User: A tyrosine stands amid the helices of this site on KstR2, an HTH-type transcriptional repressor from Pelotomaculum. How does my nanobody meet it?

Target sequence: MPLDTEKNMNQSTLSLNKRDEIIRVAAKLFRSLGYIETSMKDIADRVNILKGSLYYHFSSKEELLNEVVNEGIDRLLVLAQQVYKQYEQSPRERLKHLVEIHILHLTRNNENLVIATNQIDKLSLEHRENYIYKRNLYEKLLRETLEEGIRVDEFSPVDIKLTVFAILGTCNWIIQWYKYDGPYSAEHIADYFSNLICDRMLANKR

Starting nanobody: DVQLVESGGGLVQPGGSLRLSCAASESIFIFSFMAWYRQGPGEQRELVAVIDILGGTKYADSVKGRFTISRDNAKNMVYLLMSNLRPEDTAVYYCNRFGYNPWGQGTQVTVSS

In silico complex, binder last:
Amino acid sequence: MPLDTEKNMNQSTLSLNKRDEIIRVAAKLFRSLGYIETSMKDIADRVNILKGSLYYHFSSKEELLNEVVNEGIDRLLVLAQQVYKQYEQSPRERLKHLVEIHILHLTRNNENLVIATNQIDKLSLEHRENYIYKRNLYEKLLRETLEEGIRVDEFSPVDIKLTVFAILGTCNWIIQWYKYDGPYSAEHIADYFSNLICDRMLANKR
Amino acid sequence: DVQLVESGGGLVQPGGSLRLSCAASESIFIFSFMAWYRQGPGEQRELVAVIDILGGTKYADSVKGRFTISRDNAKNMVYLLMSNLRPEDTAVYYCNRFGYNPWGQGTQVTVSS
Repeated sequence: MPLDTEKNMNQSTLSLNKRDEIIRVAAKLFRSLGYIETSMKDIADRVNILKGSLYYHFSSKEELLNEVVNEGIDRLLVLAQQVYKQYEQSPRERLKHLVEIHILHLTRNNENLVIATNQIDKLSLEHRENYIYKRNLYEKLLRETLEEGIRVDEFSPVDIKLTVFAILGTCNWIIQWYKYDGPYSAEHIADYFSNLICDRMLANKR
Repeated sequence: DVQLVESGGGLVQPGGSLRLSCAASESIFIFSFMAWYRQGPGEQRELVAVIDILGGTKYADSVKGRFTISRDNAKNMVYLLMSNLRPEDTAVYYCNRFGYNPWGQGTQVTVSS
């Protein structure tokens, strides 16, 4: 069987799978070596392809960074939308689960959000603005949940903007101290922080 | 992986209308930010319209009031309804998830004066 007769179809299928592998490997290298310190050759070598083949998929290192950061925020937004729909009737339960998915997204093997936090200034202006627009939509979901919870008396009245910042600051700081093999499981952290926020910080005083 | 196929382009007179379609291969599309882009002859790619995961929309100033982005999640489709077309709307139109470079073949729209 001549292998050349299947070349175009096999290359197309392998290209899509290879594209995803390149993005995943790039994210790991950006996290472990640093964005500036990682070269296109480093990435090509790790996925066992020629550098020219890598450029077939991505025109620059910045394009790879853009793919990495979008995959992170898009996954978080999809999870947040699912929580929004599942807990439409209870802002308290919705906020608990929003905090939970945020922490689980941060702590699982997902380099993408950490890289976005640290490397946003390395994106082109257009790509940075697109990422910020997505991040602002995520913040809006949190704000709307707080507003609704106050309106239906599930939460005490609070400053919405400052409270969203406090929630995000509390959760995002996990990046600095969480270890996969440390004494706290991601699930335990998620449960603890969601209860702290929803049952201690925001609970009505009754 | 998601496959995205643009269609519905063609030749139209100024002031006319077209509806572009973007077919997505998988339901992951219903949870994504989706966008239409265009690239005219010798020009850089331009964002035309965005629809977010909650159904909110955003438009380039050049098309505001004339173009409408919409989606049908049951059919895995995104649409761009283009009204009151002008010669400067002539371009190849692409769909993709918002924030990503388009990588499909696109669909040609030509508005002849």

Model: Nothing here is measured; structures and binding effects are all a model's predictions. Numbering is sequential along each chain, with no antibody scheme. Binder F33, K58 and F98 gather around that tyrosine, target Y133, while binder Y100 lies along an acidic patch. Edits carry forward only when they improve on the parent sequence, the best design so far.

User: Do L to S at position 54 and F to R at position 98 make the nanobody bind better?

Model: No, predicted binding is far worse, with no reliable placement. In the parent sequence, L54 touches target L141, and F98 lies against target N130, Y133 and K134. Polar replacements probably sacrifice that packing.

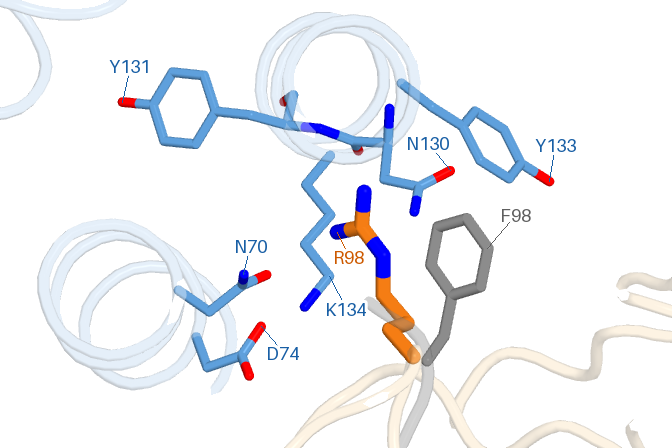
Binder F to R at position 98, overlaid on the parent pose, with the old side chain gray, the new orange, and target residues including Y133 and K134 blue. In every panel, a dashed line is a polar contact in that particular model; the description keeps to bonds found in a majority of the models.

User: I'm curious whether I to Q at position 30, I to R at 53 and Y to K at 100 hold the target more firmly.

Model: No, far less firmly in the model, which finds no convincing pose. Binder I53's packing against target L77 and Q81 and binder Y100's hydrogen bonds are plausible losses.

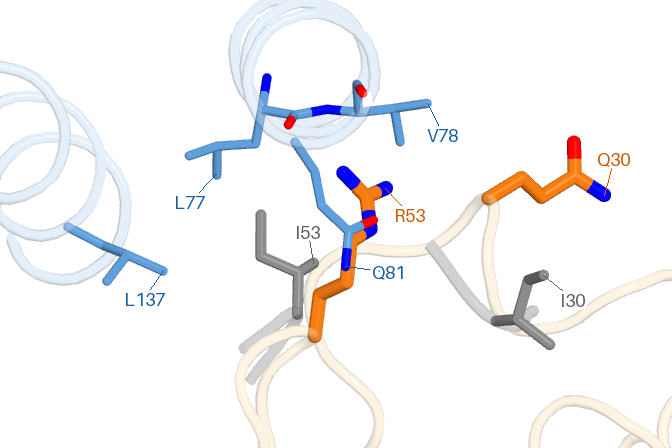
Binder I to R at position 53 and I to Q at 30, overlaid on the parent pose near target L77 and Q81.

User: Would you expect F to L at position 31, F to Q at 33 and D to N at 52 to help engagement?

Model: No, they are predicted to hinder it greatly, leaving the pose uncertain. Binder F33 in CDR1 covers target L77, Y133, K134 and L137, a largely greasy surface that glutamine may suit poorly.

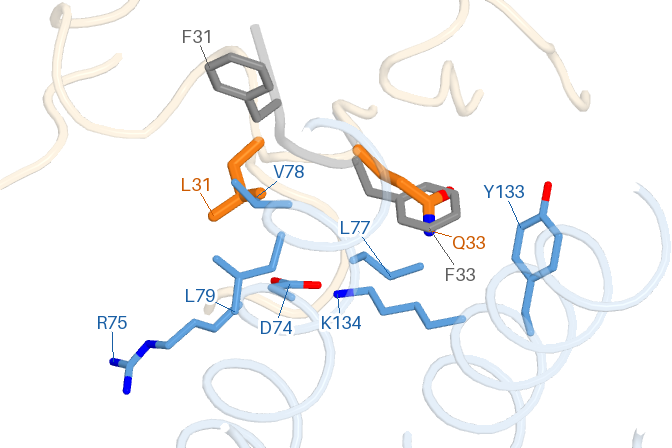
Binder F to Q at position 33 and F to L at 31, overlaid on the parent pose near target V78 and Y133.

User: Do I to Y at position 53 and F to W at 98 improve binding?

Model: No, predicted binding falls sharply, and no dependable pose emerges. Both original side chains already rest against target helices, so larger rings may not fit.

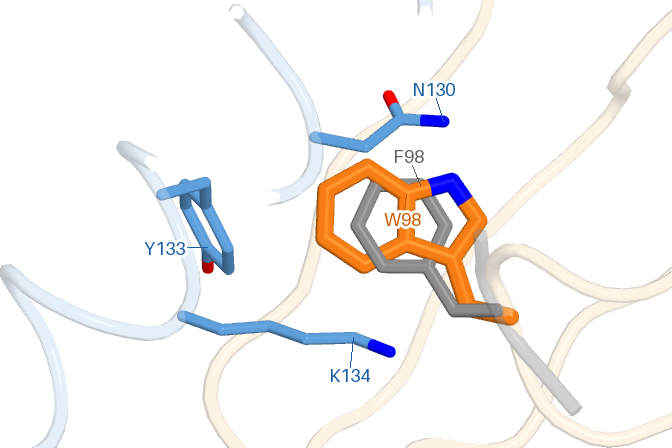
Binder F to W at position 98, with target N130, Y133 and K134.

User: Is the target held more firmly with F to Q at position 33, K to I at 58 and G to T at 99?

Model: No, far less firmly in the model, again without a settled pose. Binder G99's backbone hydrogen-bonds to target N66 and N70, and threonine could distort it, though the other edits also threaten packing on target Y133.

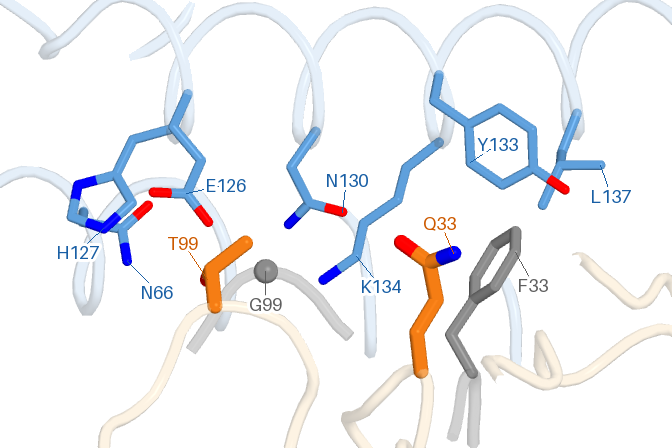
Binder F to Q at position 33 and G to T at 99, with target N66 and Y133.

User: Should I to H at position 30 and F to L at 33 help engagement?

Model: Yes, they are predicted to help, and this design becomes the parent sequence. Binder H30 grazes target V78, and binder L33 only brushes the surface phenylalanine covers. Binder L54 trades target L141 for Q81 and K85. These contacts don't readily explain the gain.

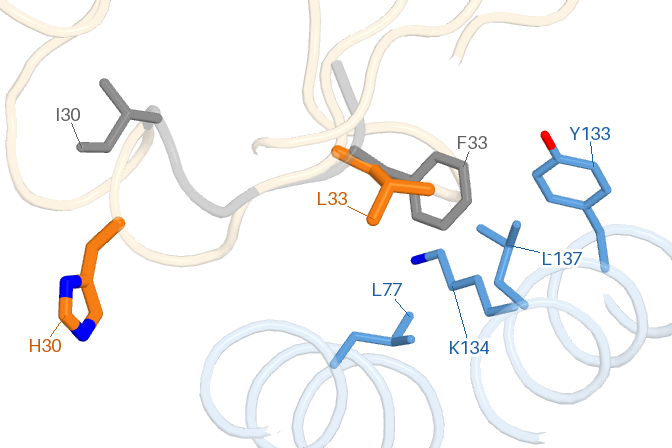
Binder F to L at position 33 and I to H at 30, with target L77, Y133 and L137.

User: Does binding improve with F to W at position 31, L to F at 33 and N to I at 101?

Model: No, predicted binding is far worse. The pose shifts: binder F33 regains its packing, but W31 finds no lasting contact, and I101 puts a hydrophobic group against target E63, perhaps unfavorably.

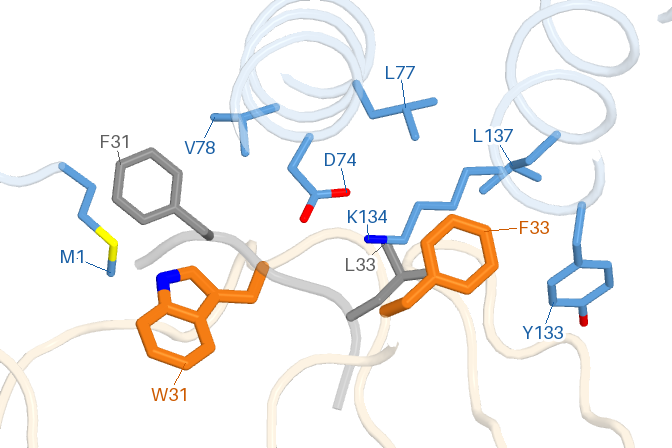
Binder L to F at position 33 and F to W at 31, with target V78 and Y133.

User: Is the grip firmer with K to W at position 58, F to H at 98 and Y to S at 100?

Model: No, the modelled grip is far weaker. The nanobody docks differently, with W58 against target L77 and V78, and H98 among target acids. Both positions leave target Y133, which the new contacts apparently cannot offset.

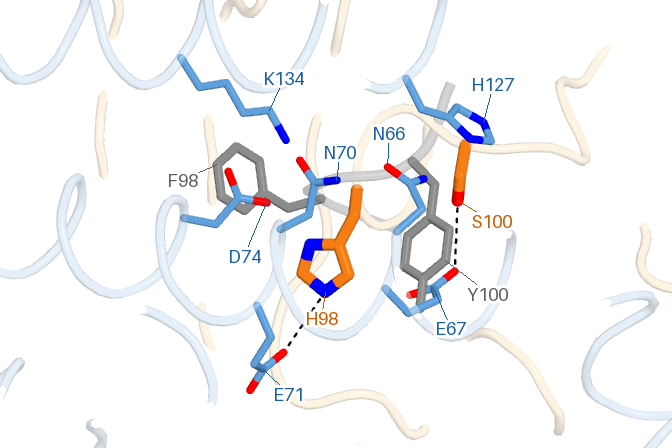
Binder F to H at position 98 and Y to S at 100 near target E67 and E71, with the parent overlaid on the new pose.

User: Would you expect I to L at position 53 and Y to R at 100 to help?

Model: Yes, predicted engagement improves, and both edits carry forward. Binder R100 in CDR3 forms salt bridges with target E67, E71 and D74, which neutral tyrosine cannot, despite nearing the like charge of target R19. Binder L53 adds packing against target V78, so either edit may contribute.

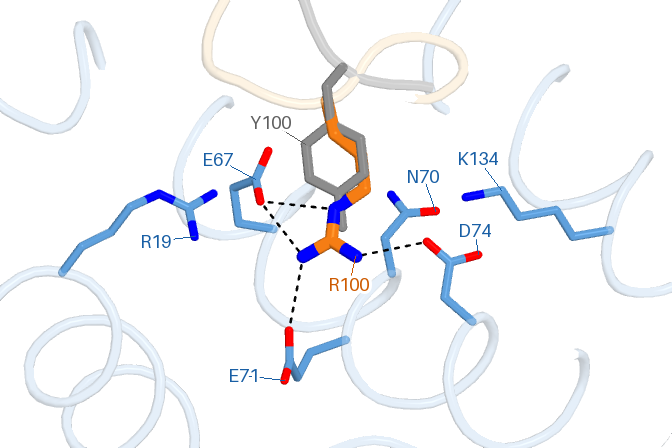
Binder Y to R at position 100, with target R19, E67, E71 and D74.

User: Do S to H at position 32 and D to N at 52 improve binding?

Model: No, predicted binding drops steeply. Binder S32 hydrogen-bonds to target D74 and rests against L77; histidine loses both, possibly through bulk. Binder position 52 keeps its faint contacts.

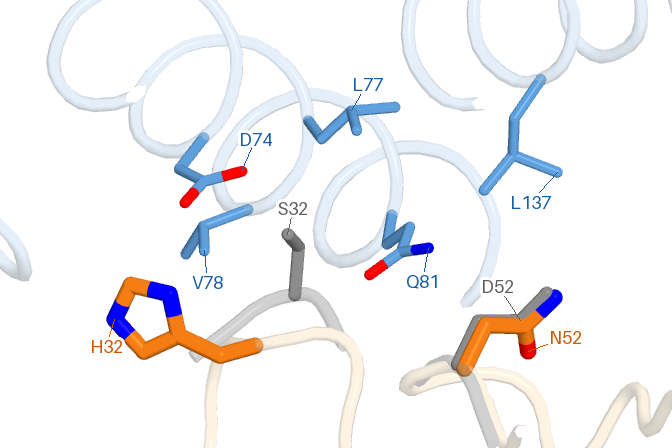
Binder S to H at position 32 and D to N at 52, with target D74 and L137.

User: I'm curious whether L to I at position 33, V to G at 50 and R to Y at 100 tighten the hold.

Model: No, the computed hold is much looser. Binder Y100 offers hydrogen bonds in place of arginine's salt bridges, probably a poor trade, while G50 loses a light touch on target Y133.

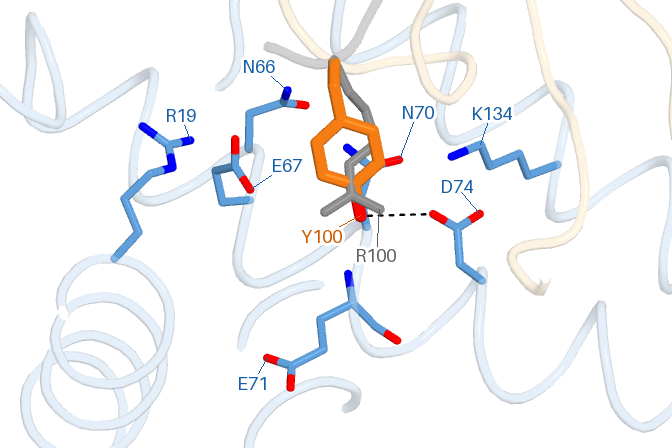
Binder R to Y at position 100, with target E67, E71 and D74.

User: Would R to Y at position 100 help alongside L to H at 54?

Model: No, modelled engagement suffers badly. The salt bridges vanish again, suggesting charge matters, but binder H54 also loses leucine's contacts with target Y84 and K85.

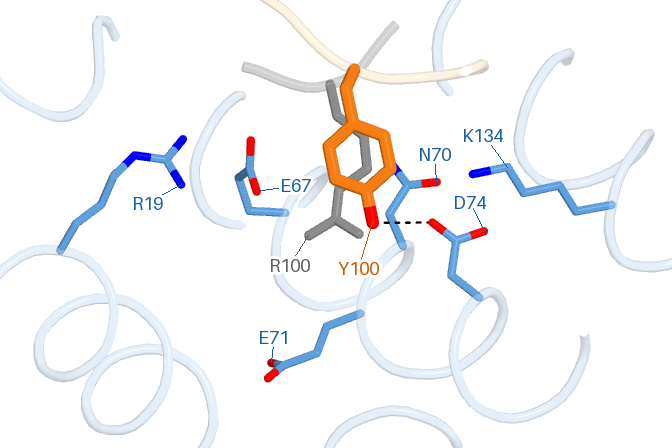
Binder R to Y at position 100, with target E67, N70 and D74.

User: Does it bind better with F to K at position 31, L to F at 54 and N to S at 101?

Model: Yes, predicted binding goes up, making this the parent sequence. Binder F54 in CDR2 spreads across target A80, Q81, Y84 and L141. Binder S101's hydroxyl hydrogen-bonds to target R19, E63 and E67, where asparagine's side chain reaches only E63. Both plausibly help, while binder K31 merely skims target V78.

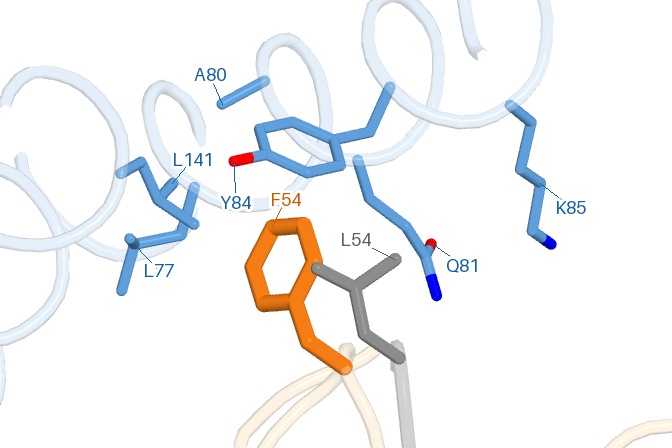
Binder L to F at position 54, with target A80, Q81, Y84 and L141.

User: Is the target bound more firmly with L to V at position 33 and M to L at 34?

Model: No, about as firmly in the model, so the parent sequence stays. The shorter binder V33 keeps packing on target K134 but not Y133 or L137, at little apparent cost. Binder position 34 makes no stable contact either way.

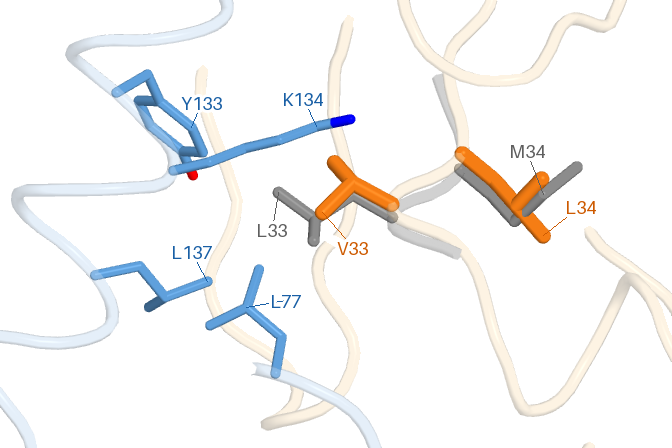
Binder L to V at position 33 and M to L at 34, with target Y133, K134 and L137.

User: Should H to I at position 30 with M to L at 34 help?

Model: No, predicted engagement seems unaffected, and neither is kept. Binder position 30 only grazes the target either way, hinting that the earlier gain owes more to binder L33.

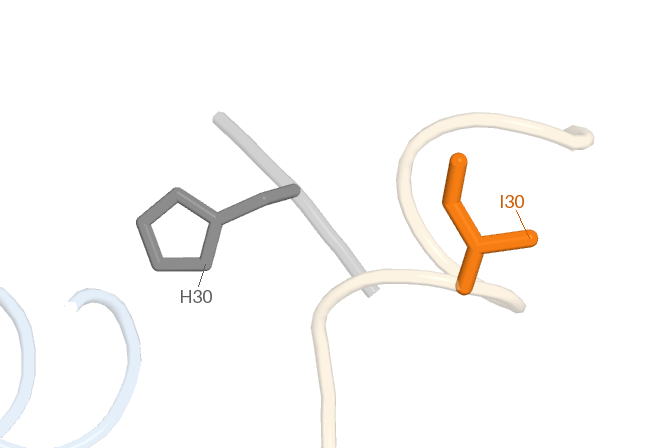
Binder H to I at position 30, with the parent overlaid on the new pose and no target residue close enough to draw.

User: Do D to E at position 52 and L to A at 53 improve binding?

Model: No, predicted binding is worse. Binder E52 still meets target L137, but alanine seems too short to replace leucine against target L77, V78 and Q81, and the pose shifts.

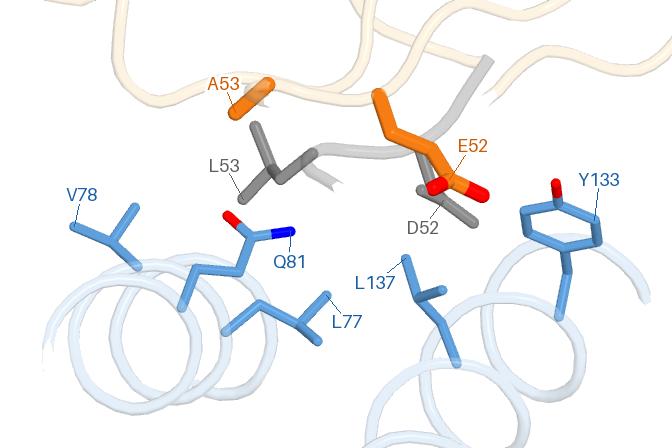
Binder L to A at position 53 and D to E at 52, with target L77, Q81 and L137.

User: Is the hold firmer with I to K at position 28, F to I at 54 and S to N at 101?

Model: No, it is predicted to be far weaker. Binder I54 retains only target Q81, and binder N101 lacks serine's side-chain bonds to target R19 and E67. Either loss could matter; binder K28 just brushes target D20.

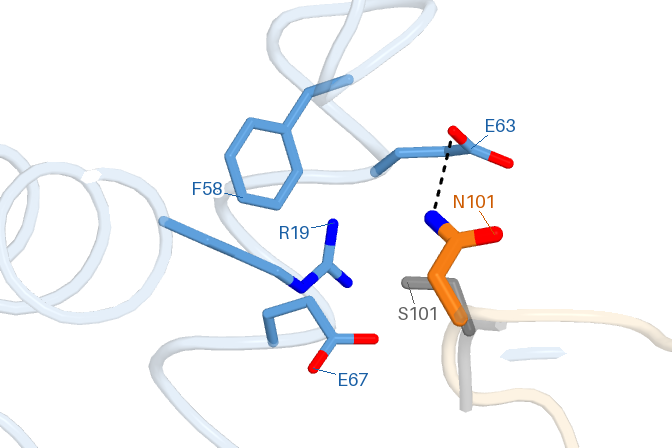
Binder S to N at position 101, with target R19, E63 and E67.

User: Which design comes out best?

Model: The one carrying H30, K31, L33, L53, F54, R100 and S101. It has a confidently modelled interface and is predicted to bind far better than the start.

Its sequence: DVQLVESGGGLVQPGGSLRLSCAASESIFHKSLMAWYRQGPGEQRELVAVIDLFGGTKYADSVKGRFTISRDNAKNMVYLLMSNLRPEDTAVYYCNRFGRSPWGQGTQVTVSS

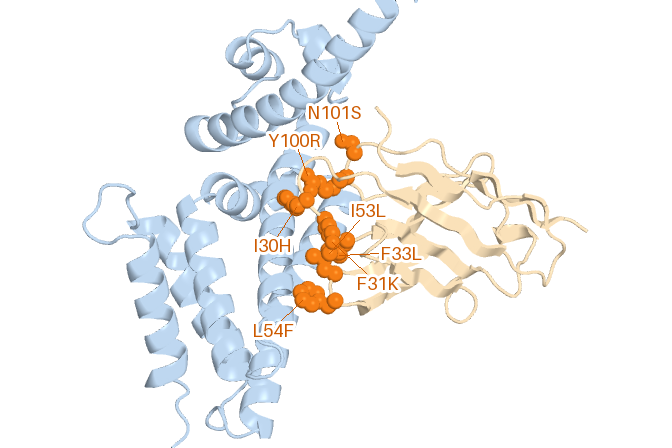
The final complex, target pale blue and binder pale orange, with side chains that differ from the start as orange spheres.

User: What does this target want from a binder?

Model: Since the edits come in groups, individual preferences are inferences. The predictions favor hydrophobic packing: binder L53 against target L77 and V78, binder F54 against target Y84 and L141, and binder F98 with a modest aliphatic residue at 33 around target Y133 and K134. On the polar side, they favor binder R100 among target E67, E71 and D74, flanked by the binder's small G99 and S101. They disfavor designs that make those packing positions polar, add bulk at binder 32, 98 or 99, shrink or enlarge binder 53, or give up the arginine's salt bridges.